Q: The target is an isochorismatase from Cytophagales.

Target sequence: MKALLIIDMQNGCLLPYTRRHDTPGVIGRINSLSEKFRLKKYPVIFIQHDGTAENELFPQTNDWALVADLVNHPSDILISKTAQDSFYQTSLQQTLSGFGITEIYITGSAADFCVDTTIKSALSKDYKITVISDCHTTEDKANLPAKTLIAYYNWIWSALAPTKYKVSVIKAAEFEE

Starting binder: GSSSSFSEEERERVKRKFRESLERFNEGNEDGGSSVYLDEEEIELAVDLYLEEKERNPSLQLR

Modelled complex:
């Protein structure tokens, strides 16, 4: 059983769309993928970061809301988190267990923070993980361009030592239903 | 730690693997916007990051 995880695609993280690498393309590919998951009755799970402790992304504010171009449906699952790790003190693991999920597909922002942390946390919990290499993004950091970080993290995830499973990294177009 | 703890041969092997990874991710992209092109300086930065991580995690393996 498969689930799609869409991490932190919120106004305060992504707007304006020039802030992060290829945000319109990432959103479009995520929307195509989530449509496929819903058609197969696979759960689509949105993670929203509650940044109250960081004095940002306050729940129910415009910054906290999912970006308008991201398609969501009443059947989709919304989970709030307060740490980079989407599992930390959230209902995510219980939700995945309730659906009998053993395979998770990970997308969202930012590649070098919440996405990376969640991948490594899921790996330690013995999930079969597929990262969609063109469905995550980040912004420039000091002397590290966003595109360099995206390429680097896709590479690192493919090189991680396995637990029960080795992380798979594929393009959205390579997803097979 | 120092980024020079690895041999020049190992560094060139790592750089070659990273270039191969880039080629795979750029291959056949449908919308064209997902492709990532790095200049030599950017590649060197990514290799530095990898080698620093490998010092902390020696079981890290290139595929």
């Amino acid at each position: 059983m498969k689930a799609l995880l869409i991490i932190d695609m919120q106004n305060g993280c992504l707007l304006p769309y020039t802030r992060r690498h290829d945000t319109p393309g990432v959103i479009g590919r995520i929307n195509s993928l989530s449509e496929k998951f819903r058609l197969k009755k696979y759960p689509v799970i949105f993670i929203q970061h509650d940044g109250t402790a960081e004095n940002e992304l306050f729940p129910q504010t415009n910054d906290w809301a999912l970006v308008a171009d991201l398609v969501n449906h009443p059947s989709d699952i919304l989970i709030s988190k307060t740490a980079q790790d989407s599992f930390y003190q959230t209902s995510l693991q219980q939700t995945l267990s309730g659906f009998g999920i053993t395979e998770i597909y990970i997308t969202g922002s930012a590649a070098d923070f919440c996405v990376d942390t969640t991948i490594k946390s899921a790996l330690s919990k013995d999930y079969k993980i597929t990262v969609i290499s063109d469905c995550h993004t980040t912004e420039d950091k000091a002397n590290l361009p966003a595109k360099t970080l995206i390429a680097y993290y896709n590479w690192i995830w493919s090189a991680l030592a396995p637990t029960k499973y080795k992380v798979s990294v594929i393009k959205a177009a390579e997803f097979e239903e | 730690g120092s980024s020079s703890s690895f041999s020049e041969e190992e560094r060139e092997r790592v750089k070659r693997k990273f270039r191969e990874s880039l080629e795979r991710f750029n291959e056949g992209n449908e919308d064209g916007g997902s492709s990532v092109y790095l200049d030599e300086e950017e590649i060197e930065l990514a290799v530095d990051l990898y080698l620093e991580e490998k010092e902390r995690n020696p079981s890290l393996q290139l595929r």

All structures and effects described here come from computer predictions and may not reflect real binding.

How does binding shift, if at all, when the binder carries p.Arg24Lys and p.Asp31Glu?

A: It isn't predicted to shift appreciably. Position 24, in the binder's first helix, only grazes target Lys171 as either residue, and loop position 31 has no lasting contact. Both replacements conserve charge at the margins of the interface. The starting binder remains the template.

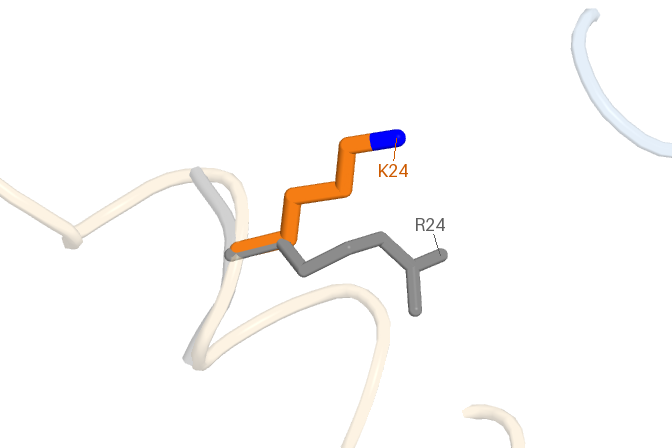
Binder p.Arg24Lys, with the old side chain gray and the new one orange; target residues, blue in close-ups, are too distant to appear here. Throughout, dashed lines are the polar contacts of just the one model drawn; the discussion ignores those that don't recur across predictions.

Q: Do p.Phe25Tyr and p.Glu42Lys impair binding?

A: Yes, predicted binding is severely impaired, and the mutant is dropped. In the template, first-helix Phe25 rests against target Ser133, Asn154 and Val169, while second-helix Glu42 forms a salt bridge with target Lys147. The mutant cannot be placed reliably. Putting a positive charge beside Lys147 is a plausible cause, but the added hydroxyl at 25 may also matter.

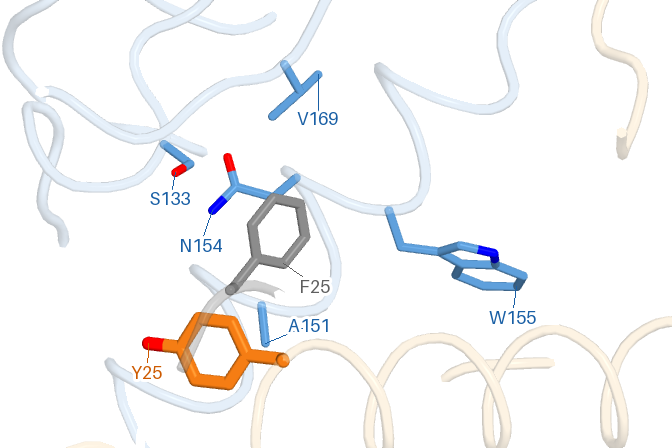
Binder p.Phe25Tyr with target Ser133, Ala151, Asn154, Trp155 and Val169.

Q: What verdict would you give p.Leu45Phe with p.Leu62Ile?

A: Unfavourable; computed binding goes down, so the template stays. Its second-helix Leu45 meets target Leu144, and Leu62 in its tail meets target Trp155. The mutant's position is too uncertain to assign contacts. Both replacements remain hydrophobic, so shape may be the difficulty at either site.

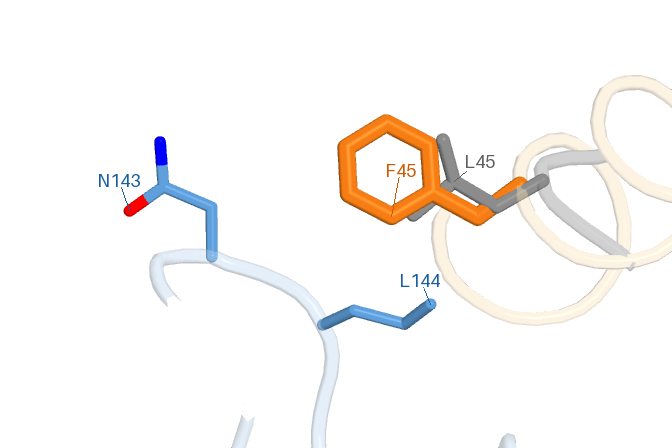
Binder p.Leu45Phe with target Asn143 and Leu144.

Q: Suppose p.Ser21Phe were present. Would this become a poorer binder?

A: No, it is predicted to be a better one. In the binder's first helix, Ser21 touches target Trp155, whereas phenylalanine reaches both Trp155 and Asn154. The larger ring probably buries more of that exposed helix face. Nearby, binder Phe25 trades target Val169 for Lys171. This mutant becomes the template.

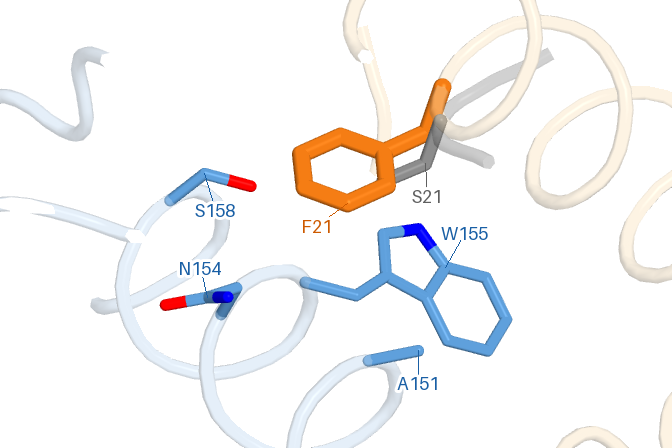
Binder p.Ser21Phe with target Ala151, Asn154, Trp155 and Ser158.

Q: Does binding survive p.Leu22Met intact?

A: Yes, it is expected to stay about the same. Leu22, in the binder's first helix, just brushes target Ala151, and methionine sits more fully against it. Closer contact with so small a side chain apparently adds little, and the template is kept.

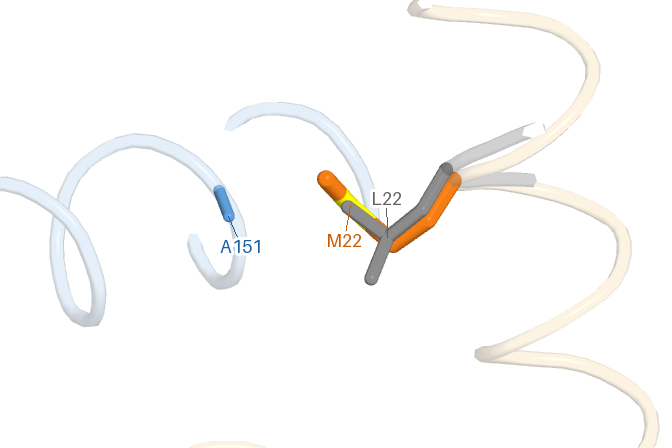
Binder p.Leu22Met with target Ala151.

Q: Can p.Glu30Ala be regarded as beneficial for engaging the target?

A: No, it is inconsequential in the prediction. Neither residue at this binder loop position makes lasting contact with the target, which suggests that the charge is dispensable. The template is unchanged.

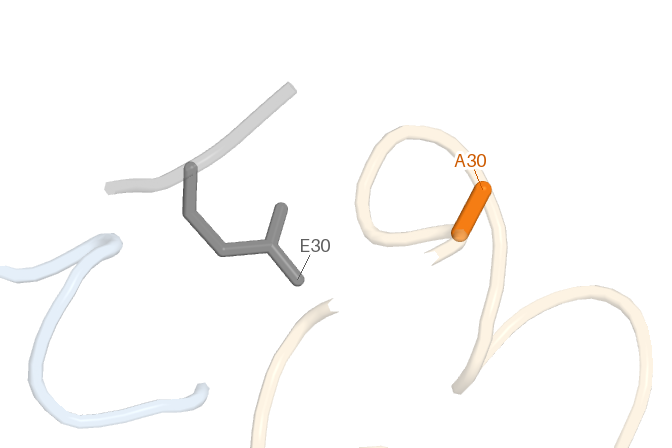
Binder p.Glu30Ala, with the old binder laid onto the new pose and no target residue near enough to draw.

Q: Which way, if any, does binding move with p.Glu30Trp and p.Glu42Ala?

A: Modelled binding moves downward. Binder Trp30 stays clear of the target, as glutamate did. Ala42 gives up the salt bridge to target Lys147 and only skims Thr148, while binder Phe25 loses its hold on target Lys171. The missing bridge is the likelier cause, since both mutants lacking Glu42 fare poorly, though neither changes it alone. The template stands.

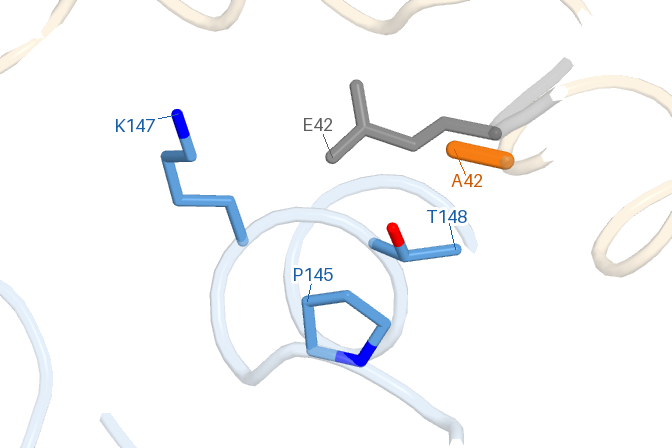
Binder p.Glu42Ala with target Pro145, Lys147 and Thr148.

Q: Is binding impaired by p.Phe18Asp together with p.Glu27Ala?

A: Yes, greatly, according to the prediction, and the pair is discarded. The template's first-helix Phe18 lies against target Ala151 and Trp155, and its loop residue Glu27 has a backbone hydrogen bond with target Lys171. No dependable arrangement emerges for the mutant. Burying aspartate against a nonpolar patch is probably costly, although a contribution from Ala27 cannot be excluded.

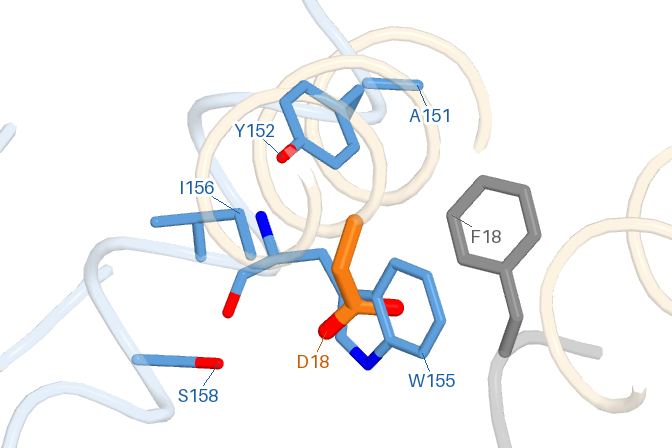
Binder p.Phe18Asp, laid onto the earlier design's pose, with target Ala151, Tyr152, Trp155, Ile156 and Ser158.

Q: What is your verdict on p.Val36Ile plus p.Ala46Val?

A: Favourable; predicted binding goes up. In the binder's loop, Val36 only grazes target Lys147 and Ala151, whereas isoleucine settles against Ile150. In the second helix, Ala46 hardly reaches the target, whereas valine presses on its Tyr152 and Trp155. Each modest enlargement seems to fill spare room beside hydrophobic groups, though their shares cannot be separated. Both enter the template.

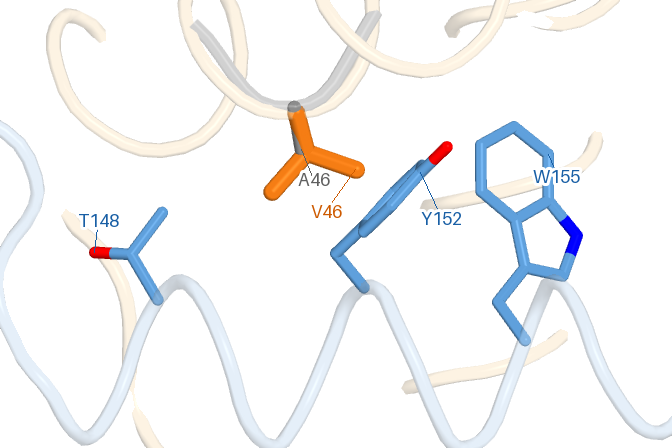
Binder p.Ala46Val with target Thr148, Tyr152 and Trp155.

Q: Would p.Phe18Leu and p.Phe25Met make it a poorer binder?

A: No, a better one in the model. Binder Leu18 keeps contact with target Trp155 but lets go of Ala151. Binder Phe25 lay against target Ser133, Val169, Ile170 and Lys171, with a backbone hydrogen bond to the last; methionine only brushes Ser133, Val169 and Lys171. These thinner contacts don't explain the gain, and neither replacement can be credited alone. Both are carried forward.

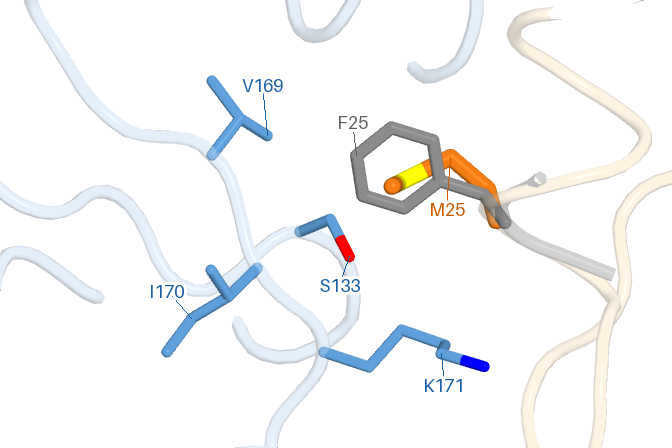
Binder p.Phe25Met with target Ser133, Val169, Ile170 and Lys171.

Q: Does binding come through p.Ile36Gln and p.Ser59His intact?

A: No, it is predicted to weaken sharply. Binder Ile36 leans on target Lys147 and Ile150, but glutamine meets Ala151 instead. The hydrogen bonds from binder Ser34 to target Asp134 and from binder Leu49 to target Tyr152 also vanish. Tail position 59 skims target Ala159 and Ala161 either way, so suspicion falls mainly on the polar residue at 36. The template is retained.

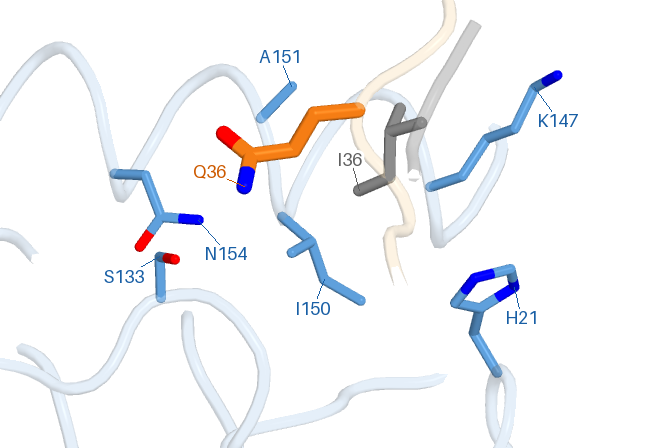
Binder p.Ile36Gln with target His21, Ser133, Lys147, Ile150, Ala151 and Asn154.

Q: Can p.Ile36Glu with p.Leu49Trp be considered beneficial?

A: No, the pair is computed to be detrimental and is not kept. Binder Glu36 makes only glancing contact with target His21, Lys147 and Ile150. Second-helix Trp49 extends beyond target Tyr152 to Lys141 and Leu144, but lacks the backbone hydrogen bond that Leu49 had with Tyr152. The binder's loop also loses hydrogen bonds to target Asp134 and Lys171. This fits a preference for a nonpolar residue at 36, although tryptophan's bulk could contribute.

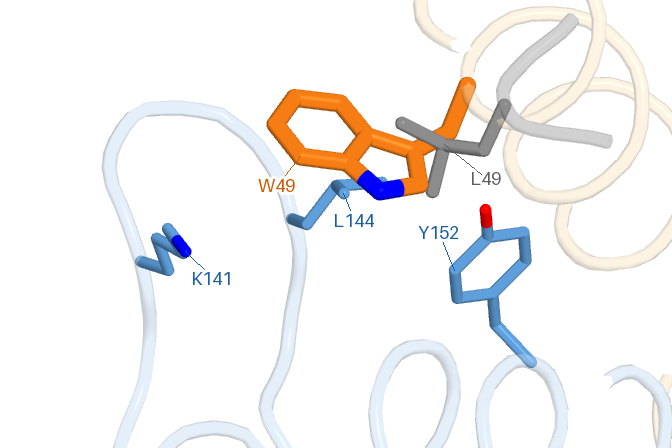
Binder p.Leu49Trp with target Lys141, Leu144 and Tyr152.

Q: How does binding shift, if at all, with p.Ser34Asn and p.Leu60Phe?

A: It shifts steeply downward in the prediction. Ser34, in the binder's loop, hydrogen-bonds to target Asp134, whereas asparagine bonds to target Arg29. In the tail, Leu60 touches target Ala159 and Leu160, and phenylalanine exchanges Ala159 for Ile156. Binder Asn29 also loses target Lys171, and binder Ile36 loses target Ile150. The longer side chain at 34 may displace the loop, but either replacement could be responsible. The template stays.

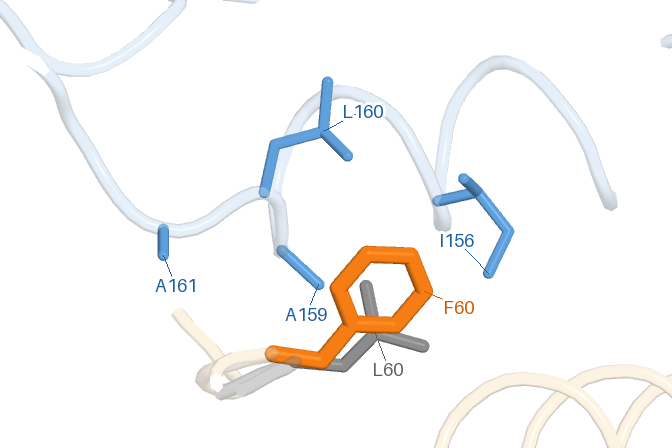
Binder p.Leu60Phe with target Ile156, Ala159, Leu160 and Ala161.

Q: Do p.Tyr50Arg and p.Glu53Asn impair binding?

A: Yes, a large loss is expected, and neither is adopted. Both lie in the binder's second helix. Arg50 still touches target Trp155 and Ile156, as tyrosine did, but brings a charge to a hydrophobic surface that probably suits a ring better. Position 53 is marginal, grazing target Tyr152 and Ile156 before and only Tyr152 after. Binder Ile36, Leu49 and Leu60 lose interactions too, and the pairing leaves the cause uncertain.

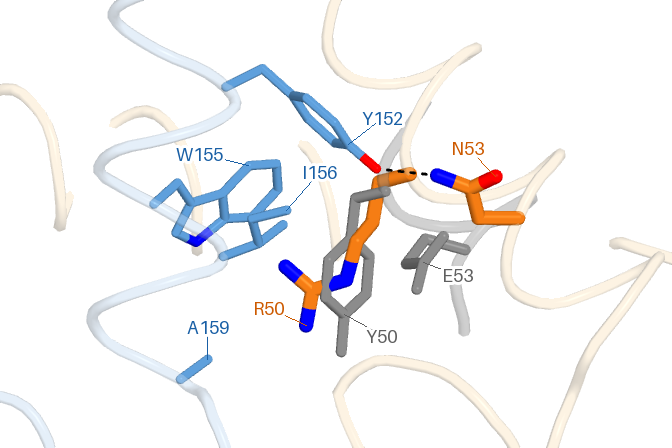
Binder p.Tyr50Arg and p.Glu53Asn with target Tyr152, Trp155, Ile156 and Ala159.

Q: How would you judge p.Met25Ile?

A: Unfavourable; modelled binding goes down. Binder Met25 lightly touches target Ser133, Val169 and Lys171, and isoleucine brushes just the latter two. The hydrogen bonds from binder Asn29 to target Lys171 and from binder Leu49 to target Tyr152 disappear. A side chain branched near the backbone may fit this spot less easily than flexible methionine, which remains in the template.

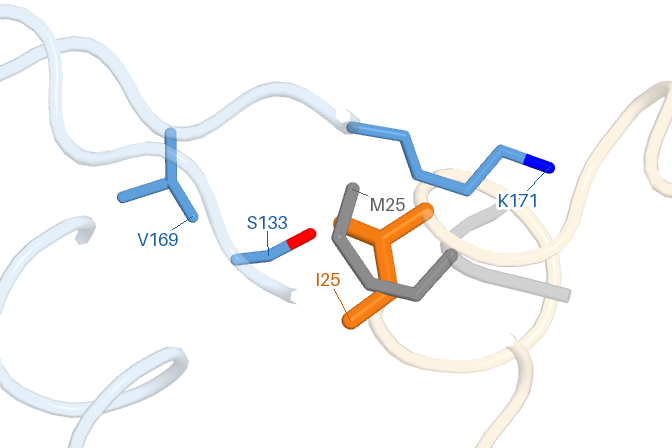
Binder p.Met25Ile with target Ser133, Val169 and Lys171.

Q: Suppose p.Tyr37Phe were present. Would the binder be poorer?

A: No, it is predicted to be about as good as before. This binder loop position keeps its backbone hydrogen bond with target Lys147, which presumably has no need of the tyrosine hydroxyl. The template keeps Tyr37.

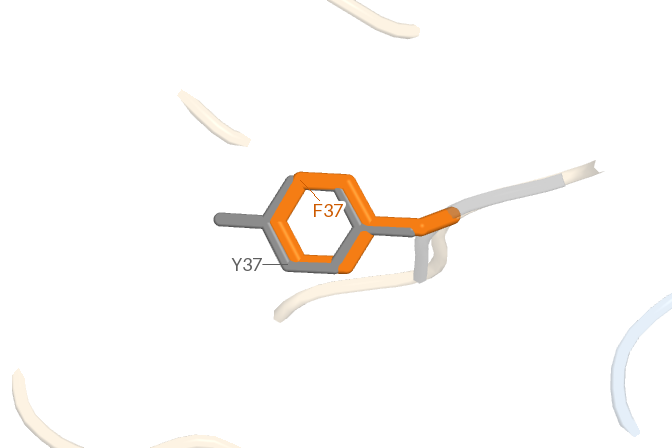
Binder p.Tyr37Phe, with no target residue close enough to show.

Q: Does binding survive p.Leu18Phe and p.Phe21Ser intact?

A: No, computed binding weakens, so the template is kept. Both restore starting residues. Binder Phe18 regains target Ala151 alongside Trp155, but binder Ser21 loses target Asn154 and scarcely reaches Trp155. Since phenylalanine at 21 helped on its own, its removal probably explains at least part of the decline.

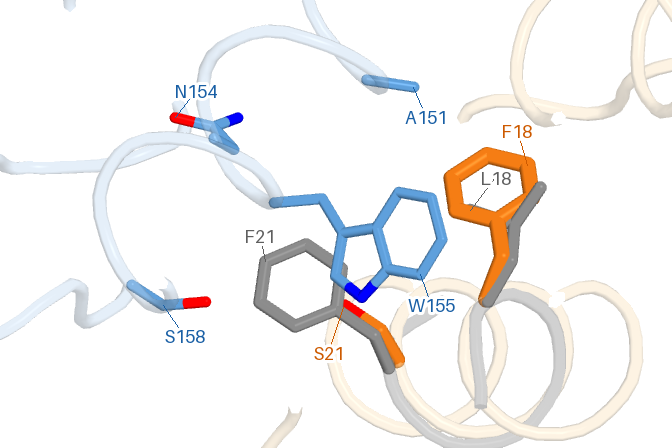
Binder p.Phe21Ser and p.Leu18Phe with target Ala151, Asn154, Trp155 and Ser158.

Q: Which design is best overall?

A: The template carrying p.Phe18Leu, p.Ser21Phe, p.Phe25Met, p.Val36Ile and p.Ala46Val. It is predicted to bind far better than the starting binder, with a confidently modelled interface.

Final binder: GSSSSFSEEERERVKRKLREFLERMNEGNEDGGSSIYLDEEEIELVVDLYLEEKERNPSLQLR

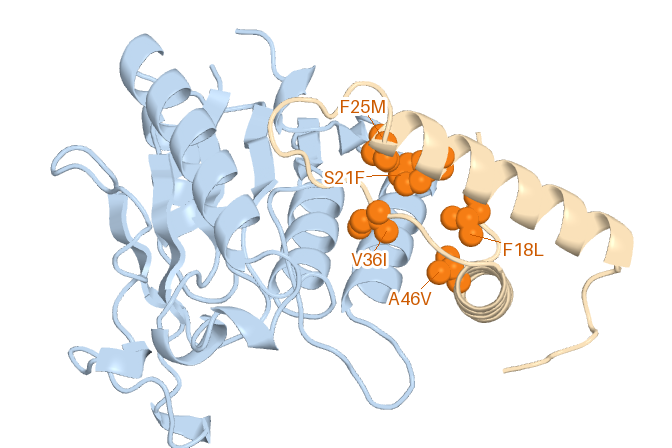
The final complex, with the target pale blue, the binder pale orange and the side chains that differ from the start as orange spheres.

Q: What does this target want from a binder?

A: The predictions favor hydrophobic cover centred on target Trp155, supplied by binder Val14, Leu18, Phe21, Val46, Tyr50 and Leu62. The clearest single gain is an aromatic ring at 21. Binder Ile36, Leu45, Leu49 and Leu60 extend that cover to target Ile150, Leu144, Tyr152 and Leu160, respectively, and flexible methionine is preferred to isoleucine at 25.

Around this patch, they favor an acidic binder residue at 42 for target Lys147 and a small hydrogen-bonding serine at 34 for target Asp134. Further hydrogen bonds link binder Glu27 and Asn29 to target Lys171, and binder Tyr37 and Gln61 to target Lys147 and Ala159, mostly through backbone atoms. Binder positions 22, 24, 30, 31 and 37 tolerate some variation without gain.

The predictions discourage charged or polar side chains at binder positions 18, 36 and 50, loss of the acid at 42, and bulky aromatics at 45, 49 and 60. Each of these warnings rests on paired replacements, so they are best read as tendencies.